# Reading a minibinder's interface with a PASTA domain-containing protein

The starting design was a 75-residue minibinder that laid a strand and a long helix against a PASTA domain-containing protein from Microbaculum marinum, possibly just one domain of it.

Target sequence: MPIRSTGIVLATLAGVTIPMCNASAALAPEYDRARQFAAVAEDGDVAAALADHGLIDRIEWMEDLTYKVWSQNCFVLVTLAPVPPKDGMVGATDYDPAPGTVECE

Starting binder: NPLSEEELAALRRIGINLEGGEGIRTIDFKGPPPSEEELERLLERYREEGERYARALARFFAVVRRYQEEYRRRQ

Backbone model:
Amino acid sequence: MPIRSTGIVLATLAGVTIPMCNASAALAPEYDRARQFAAVAEDGDVAAALADHGLIDRIEWMEDLTYKVWSQNCFVLVTLAPVPPKDGMVGATDYDPAPGTVECE
Amino acid sequence: NPLSEEELAALRRIGINLEGGEGIRTIDFKGPPPSEEELERLLERYREEGERYARALARFFAVVRRYQEEYRRRQ
Repeated sequence: MPIRSTGIVLATLAGVTIPMCNASAALAPEYDRARQFAAVAEDGDVAAALADHGLIDRIEWMEDLTYKVWSQNCFVLVTLAPVPPKDGMVGATDYDPAPGTVECE
Repeated sequence: NPLSEEELAALRRIGINLEGGEGIRTIDFKGPPPSEEELERLLERYREEGERYARALARFFAVVRRYQEEYRRRQ
């Protein structure tokens, strides 16, 4: 009798935990996208690359970890390097933006 | 939990465009900055998803509003 009750309880807890973890993972892409846009918009090197052309006025996602950042008719492509959390810490990946060459149209 | 058309329209009004459930595609900092009340409504939608998610979006909306306010100040 105790063995049957123990097995049922363990299976129930495992089932409940798994669906909740999956729900959190299903939202990760929009969470990461917003964090990536914020990292690009806050980055000093990106702003400095476009400083002669004015404030950044729009940002466009191009492909994975790649953003096009505009000031008027000039842009830079910005790539993001993932930065893992520090040892022993739990947290989301940080991103280190790297602006390319300014191109004007 | 996809966003409704009303929610998508609210994001577009402040310059944030999503593409077909694939997440944020573009941000236009020339758009009108959201009021504190608009920010709270946007964030309330995401609070149910989790505290870390809501904090990341709050940071994101704050950055967007800060750029939009600065852009308008320089007009």

The binder's second strand paired with a target strand, through backbone hydrogen bonds from Arg25 to target Trp61, Ile27 to target Ile59 and, in the following loop, Phe29 to target Asp57. Its third helix ran along the target helix from Tyr31 to Glu42 and reached target Leu55. All structures and outcomes here were computed by a model, with nothing measured in a laboratory.

Each step was compared with the running best, initially this design, and every replacement was made in the binder.

## The third helix and the paired strand

In step 1, variant V63F gave a large loss in predicted affinity. Binder Val63 had rested against target Glu42, whereas the phenylalanine lay on Ala41. Binder Phe29 also lost its packing on target Ile56 and Ile59, suggesting that the ring was too bulky and disturbed its neighbours.

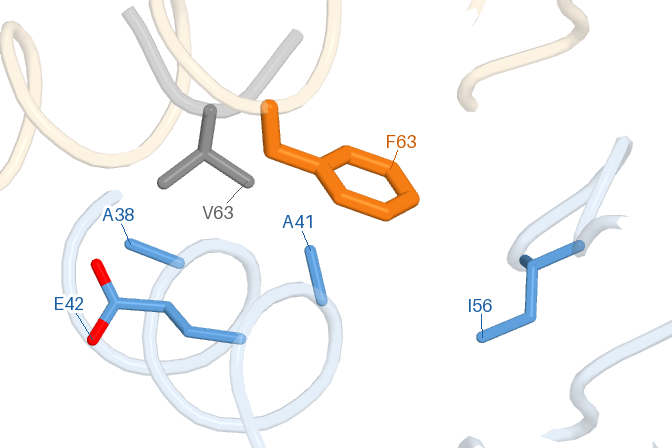
V63F beside target Ala38, Ala41, Glu42 and Ile56, with the old side chain gray, the new one orange and target residues blue. Throughout, dashed lines are the polar contacts of just the one model drawn; the text follows the consensus of the predictions, so the two can differ.

Step 2 looked at K30I, and the predicted call was much reduced binding. In the binder's loop, Lys30 had lain against target Asp57, which isoleucine hardly reached. The binder shifted, and its Tyr53 lost a hydrogen bond to target Glu30. A long, positive side chain probably suited the acidic neighbour better.

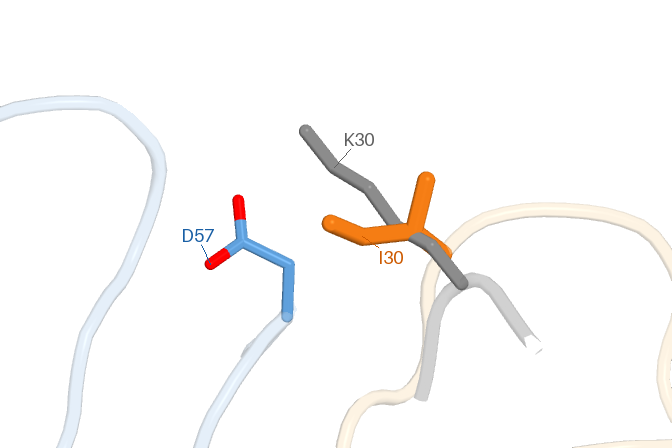
K30I beside target Asp57.

After I24K, in step 3, the binder showed a steep fall in predicted affinity relative to the running best. Ile24, on the binder's strand, had packed against target Ala34 and Phe37 while its backbone bonded to Arg33. With lysine, the model could not place the binder reliably. Burying a charge on that nonpolar patch was the likely cost.

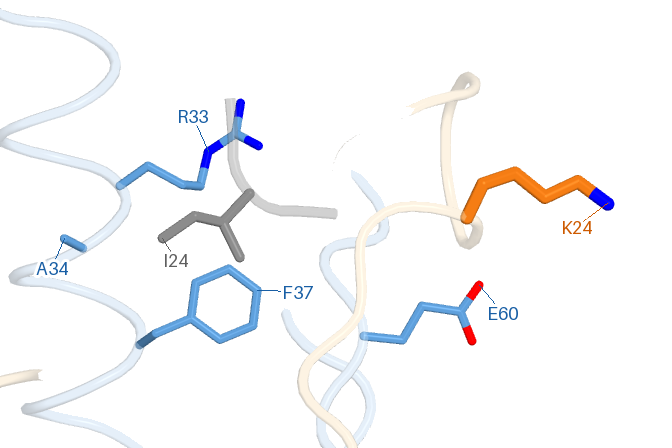
I24K, laid onto the earlier design's pose, with target Arg33, Ala34, Phe37 and Glu60.

The predicted binding verdict for R52E, step 4, was an improvement. Arg52, in the binder's third helix, had only grazed target Tyr31. Glutamate packed against it and made a hydrogen bond, as a carboxylate readily does with a tyrosine hydroxyl, which plausibly explained the gain. This variant became the running best.

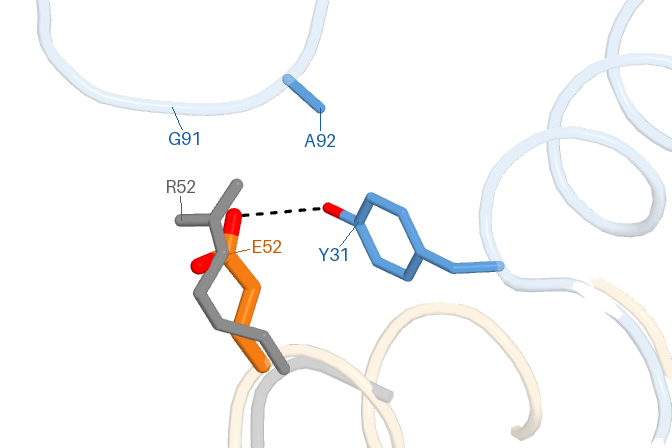
R52E with target Tyr31, Gly91 and Ala92.

With L11V/V63L/E70I, step 5, the binder was expected to bind far less tightly. Position 11, in its first helix, had no consistent target contact before or after. Positions 63 and 70 let go of target Glu42 and Leu55, and the binder moved, losing the hydrogen bond from its Glu52 to target Tyr31. No single replacement could be blamed.

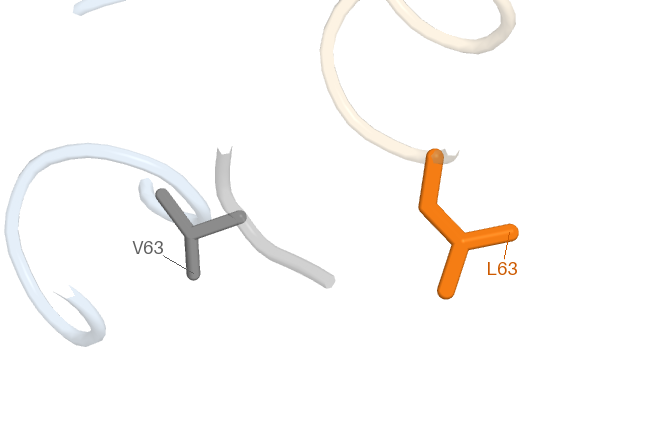
V63L, with the old binder laid onto the new pose and no target residue close enough to draw.

## The two ends of the interface

With G23I/Y67F in place, in step 6, predicted binding rose. On the binder's strand, isoleucine gave position 23 a side chain that packed on target Pro29 and Arg33, which glycine had scarcely approached. In the third helix, Phe67 stayed on target Ala41 but gave up the tyrosine's hydrogen bond to that residue's backbone and its contact with Ile56. Binder Leu57 also gained contact with target Ala34. Added nonpolar packing may have outweighed the losses, though neither replacement was tested alone. Both were carried forward.

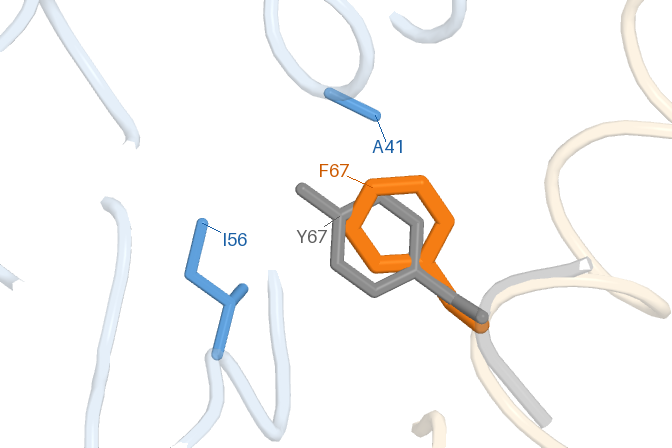
Y67F with target Ala41 and Ile56.

In step 7, variant V63H/R66K brought a large drop in predicted affinity. Binder His63 hydrogen-bonded to target Glu42, but the salt bridge from binder Arg66 to that glutamate vanished with the shorter lysine. Either the lost bridge or a poorly fitting ring could have been responsible.

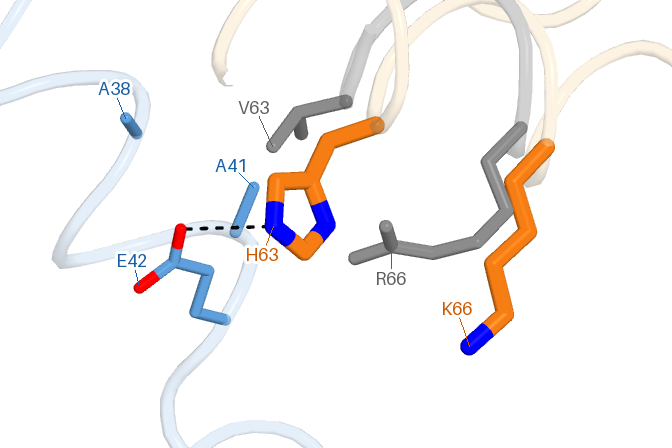
V63H/R66K with target Ala38, Ala41 and Glu42.

Step 8 examined F29K/Y71W, for which the prediction was greatly weakened binding. Binder Phe29 had covered target Ile56, Asp57 and Ile59, and binder Tyr71 had touched target Leu55 and Asp57. No trustworthy arrangement of the complex emerged. A charge between two isoleucines was a likely culprit, though the larger tryptophan may have contributed.

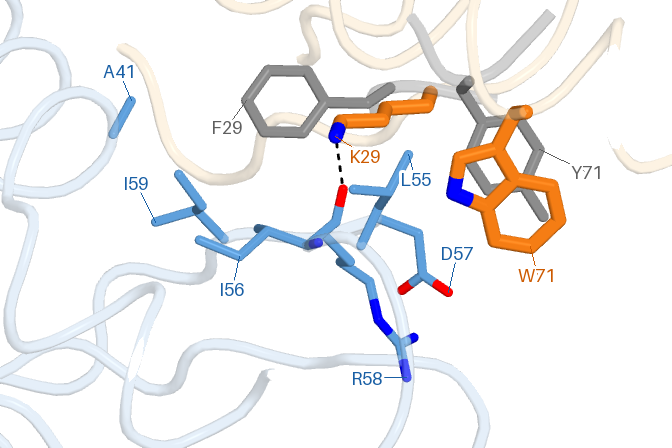
F29K/Y71W with target Leu55, Ile56, Asp57 and Ile59.

After V63I, in step 9, predicted affinity was on a par with the running best. Isoleucine kept the contact with target Glu42 and added Ala38, while binder Leu57 left target Ala34. Branched at the beta carbon like valine, it apparently fitted the same space. Val63 was kept.

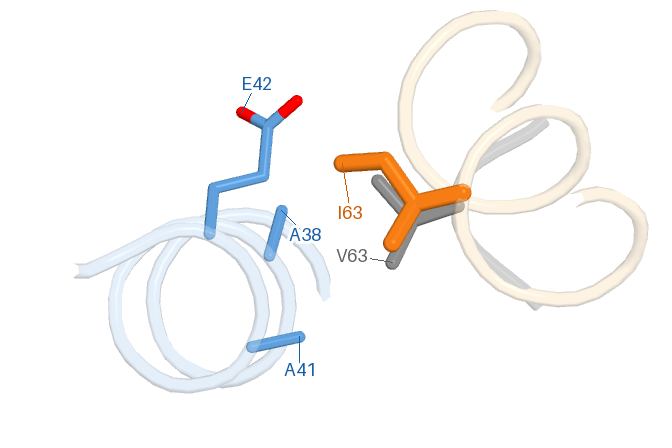
V63I with target Ala38, Ala41 and Glu42.

For E70N, step 10, the computed binding verdict was steady. Glu70, late in the binder's third helix, had packed on target Leu55, which the shorter asparagine only brushed. That contact seemed to contribute little, and the running best stood.

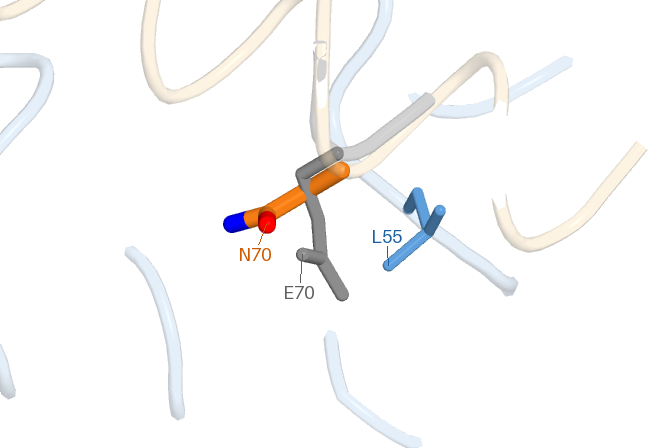
E70N beside target Leu55.

With I23L/I24V/V63A, step 11, much weaker binding was expected. Binder Leu23 kept target Pro29 and Arg33 and added Glu30, but Val24 no longer reached target Ala34. Ala63 still touched target Glu42, and the binder shifted. Trimming two nonpolar side chains may have loosened the fit, although the three effects could not be separated.

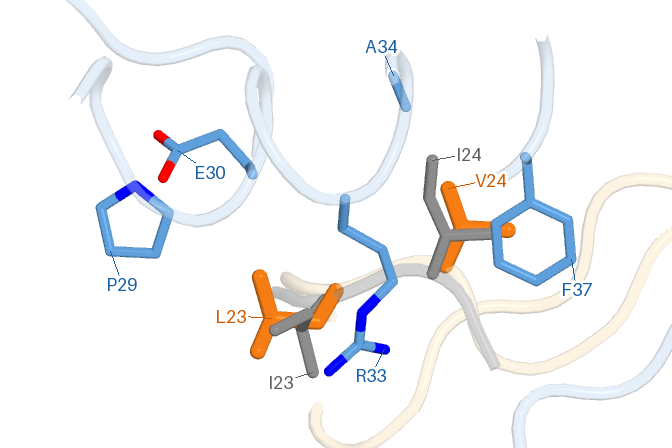
I23L and I24V with target Pro29, Glu30, Arg33, Ala34 and Phe37.

With I23Q in place, in step 12, predicted binding stayed level. Glutamine still lay against target Arg33 but left Pro29. Binder position 23 therefore appeared to need neither a nonpolar side chain nor the proline contact. Ile23 was retained.

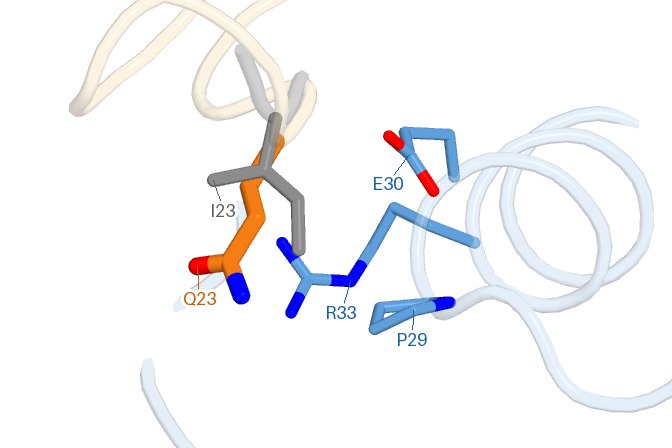
I23Q with target Pro29, Glu30 and Arg33.

In step 13, variant E70A left predicted affinity essentially unchanged. Like asparagine, alanine came only marginally into contact with target Leu55, strengthening the inference that binder Glu70 was dispensable. The replacement was not adopted.

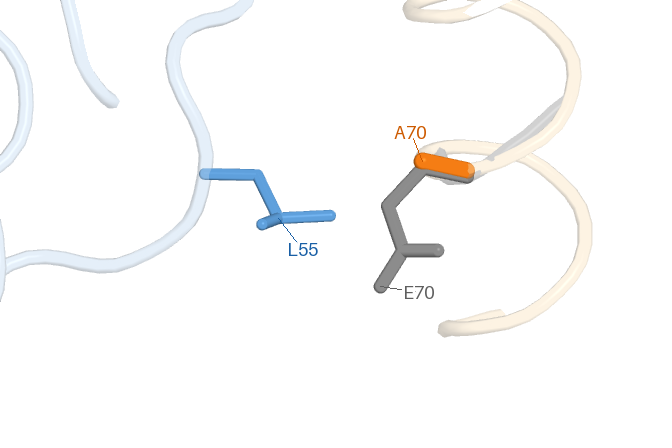
E70A beside target Leu55.

Step 14 tried R74H, with no appreciable effect predicted on binding. Near the binder's C-terminus, histidine packed on target Leu55 as arginine had. A leucine offers no partner for a charge, so simple contact probably sufficed. Arg74 stayed.

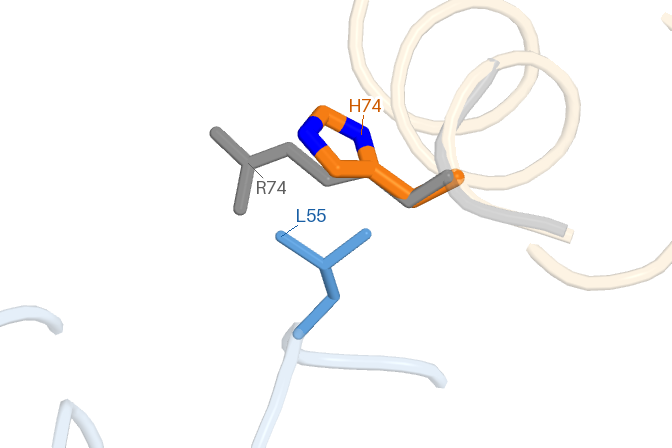
R74H beside target Leu55.

## The strand edge and the helix face

After E22Y/D28R, in step 15, the binder showed a large loss in predicted affinity. On its strand, Tyr22 gained packing and a hydrogen bond with target Glu30. Arg28, however, put a positive charge against target Arg58, which aspartate had barely met, and the binder shifted. Repulsion was a reasonable explanation, though neither replacement was isolated.

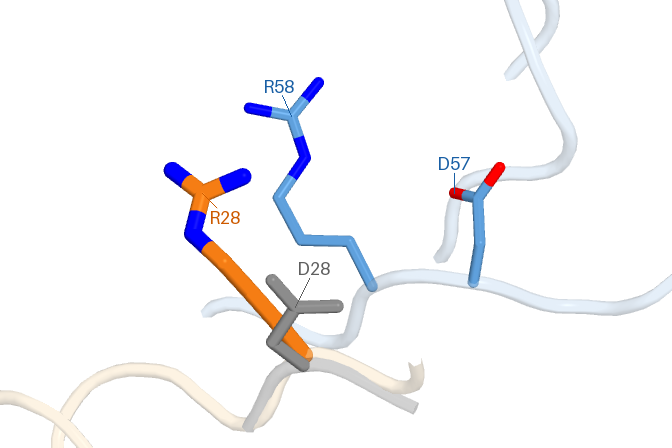
D28R with target Asp57 and Arg58.

The predicted verdict on T26S/A56I/V63I, step 16, was improved binding. Binder Ser26 touched target Glu60 as threonine had. In the third helix, Ile56 kept the alanine's contact with target Arg35 and exchanged Tyr31 for Leu27, while Ile63 again spanned target Ala38 and Glu42. Binder Glu49 gained a hydrogen bond to target Tyr31. Since V63I alone had been neutral, the gain probably involved the other replacements, perhaps through fuller packing at position 56. All three entered the running best.

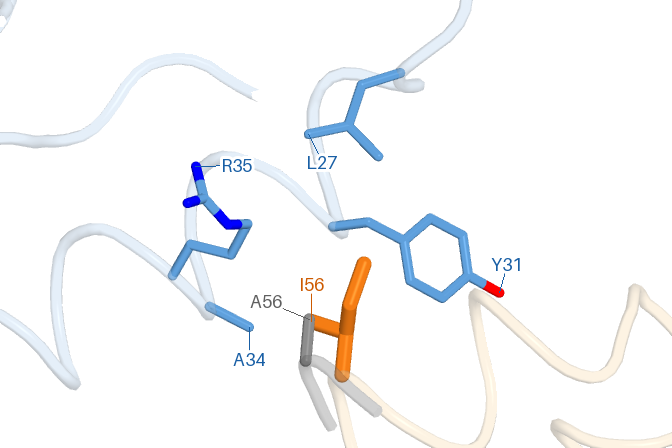
A56I with target Leu27, Tyr31, Ala34 and Arg35.

With R25Y/F29Y, step 17, the binder was expected to bind much less tightly. Its Tyr25 kept the strand pairing and packing with target Trp61 but lacked arginine's additional hydrogen bond to that backbone. Its Tyr29 kept all of phenylalanine's contacts, while bringing a hydroxyl toward a largely nonpolar site. The bridge from binder Arg66 to target Glu42 also disappeared. These modest changes did not fully explain so large a drop.

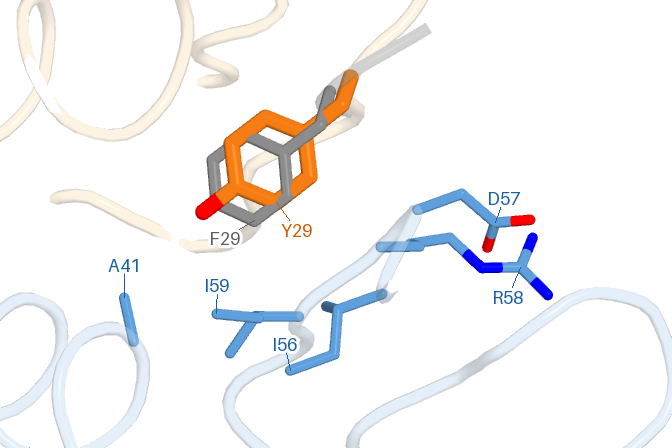
F29Y with target Ala41, Ile56, Asp57, Arg58 and Ile59.

With I63K in place, in step 18, predicted binding fell sharply. Lysine formed a salt bridge with target Glu42, but the packing on Ala38 and Glu42 went, as did the bridges from binder Arg59 and Arg66. It apparently displaced two existing partners of that glutamate.

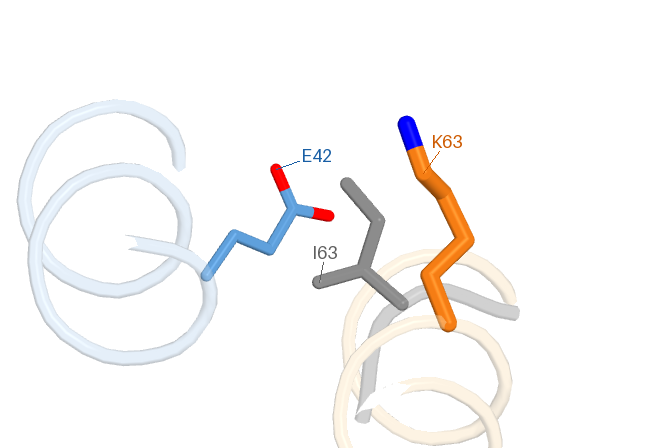
I63K beside target Glu42, with the old binder laid onto the new pose.

In step 19, variant R25P/Y46K/F67A produced a large loss in predicted affinity. Binder Arg25 had paired with target Trp61, Tyr46 in the second helix had packed on target Tyr31, and Phe67 had covered target Ala41. The model found no dependable placement. Proline lacks the backbone NH used in strand pairing, and two aromatic contacts were removed as well, so any of the three could have mattered.

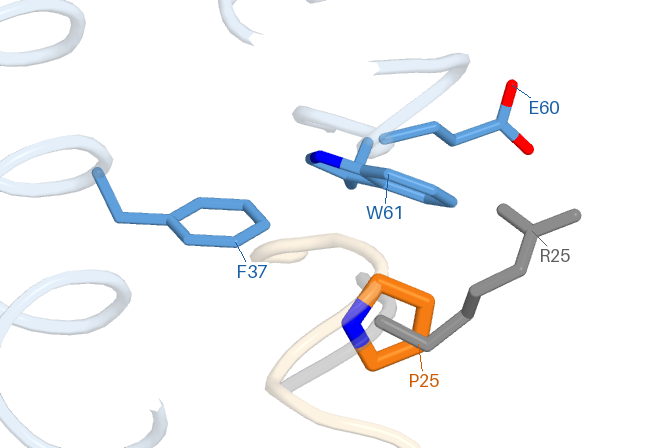
R25P, laid onto the earlier design's pose, with target Phe37, Glu60 and Trp61.

## The assembled interface

The best design overall came from step 16 and carried G23I/T26S/R52E/A56I/V63I/Y67F. It was predicted to bind far better than the start, with a confidently modelled interface.

Final binder: NPLSEEELAALRRIGINLEGGEIIRSIDFKGPPPSEEELERLLERYREEGEEYARILARFFAIVRRFQEEYRRRQ

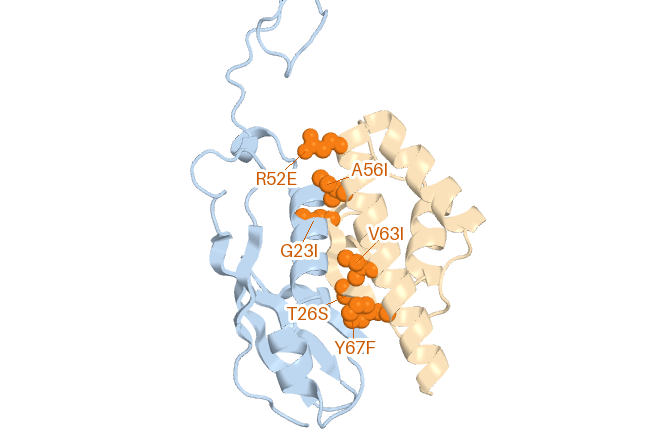
The final complex, with the target pale blue, the binder pale orange and side chains that differ from the start as orange spheres.

The predictions favored a binder strand paired with target Asp57, Ile59 and Trp61, supported by nonpolar side chains: Ile24, Ile27 and Phe60 around target Phe37, and Phe29 over target Ile56 and Ile59. The best design kept Arg25 on this strand and Lys30 beside target Asp57.

On the binder's third helix, they favored valine or isoleucine at 63, flanked by Arg59 and Arg66 bridging to target Glu42. Isoleucine at 56 and phenylalanine at 67 belonged to improved combinations. Glutamate near target Tyr31 also seemed useful, although in the final model the hydrogen bond came from binder Glu49 rather than Glu52. Binder positions 23, 70 and 74 tolerated the single replacements tried.

The predictions argued against lysine at binder position 24, isoleucine at 30, and phenylalanine or lysine at 63. Less certainly, since these came in combinations, they discouraged proline in the paired strand, added polarity at 29 and a positive charge facing target Arg58.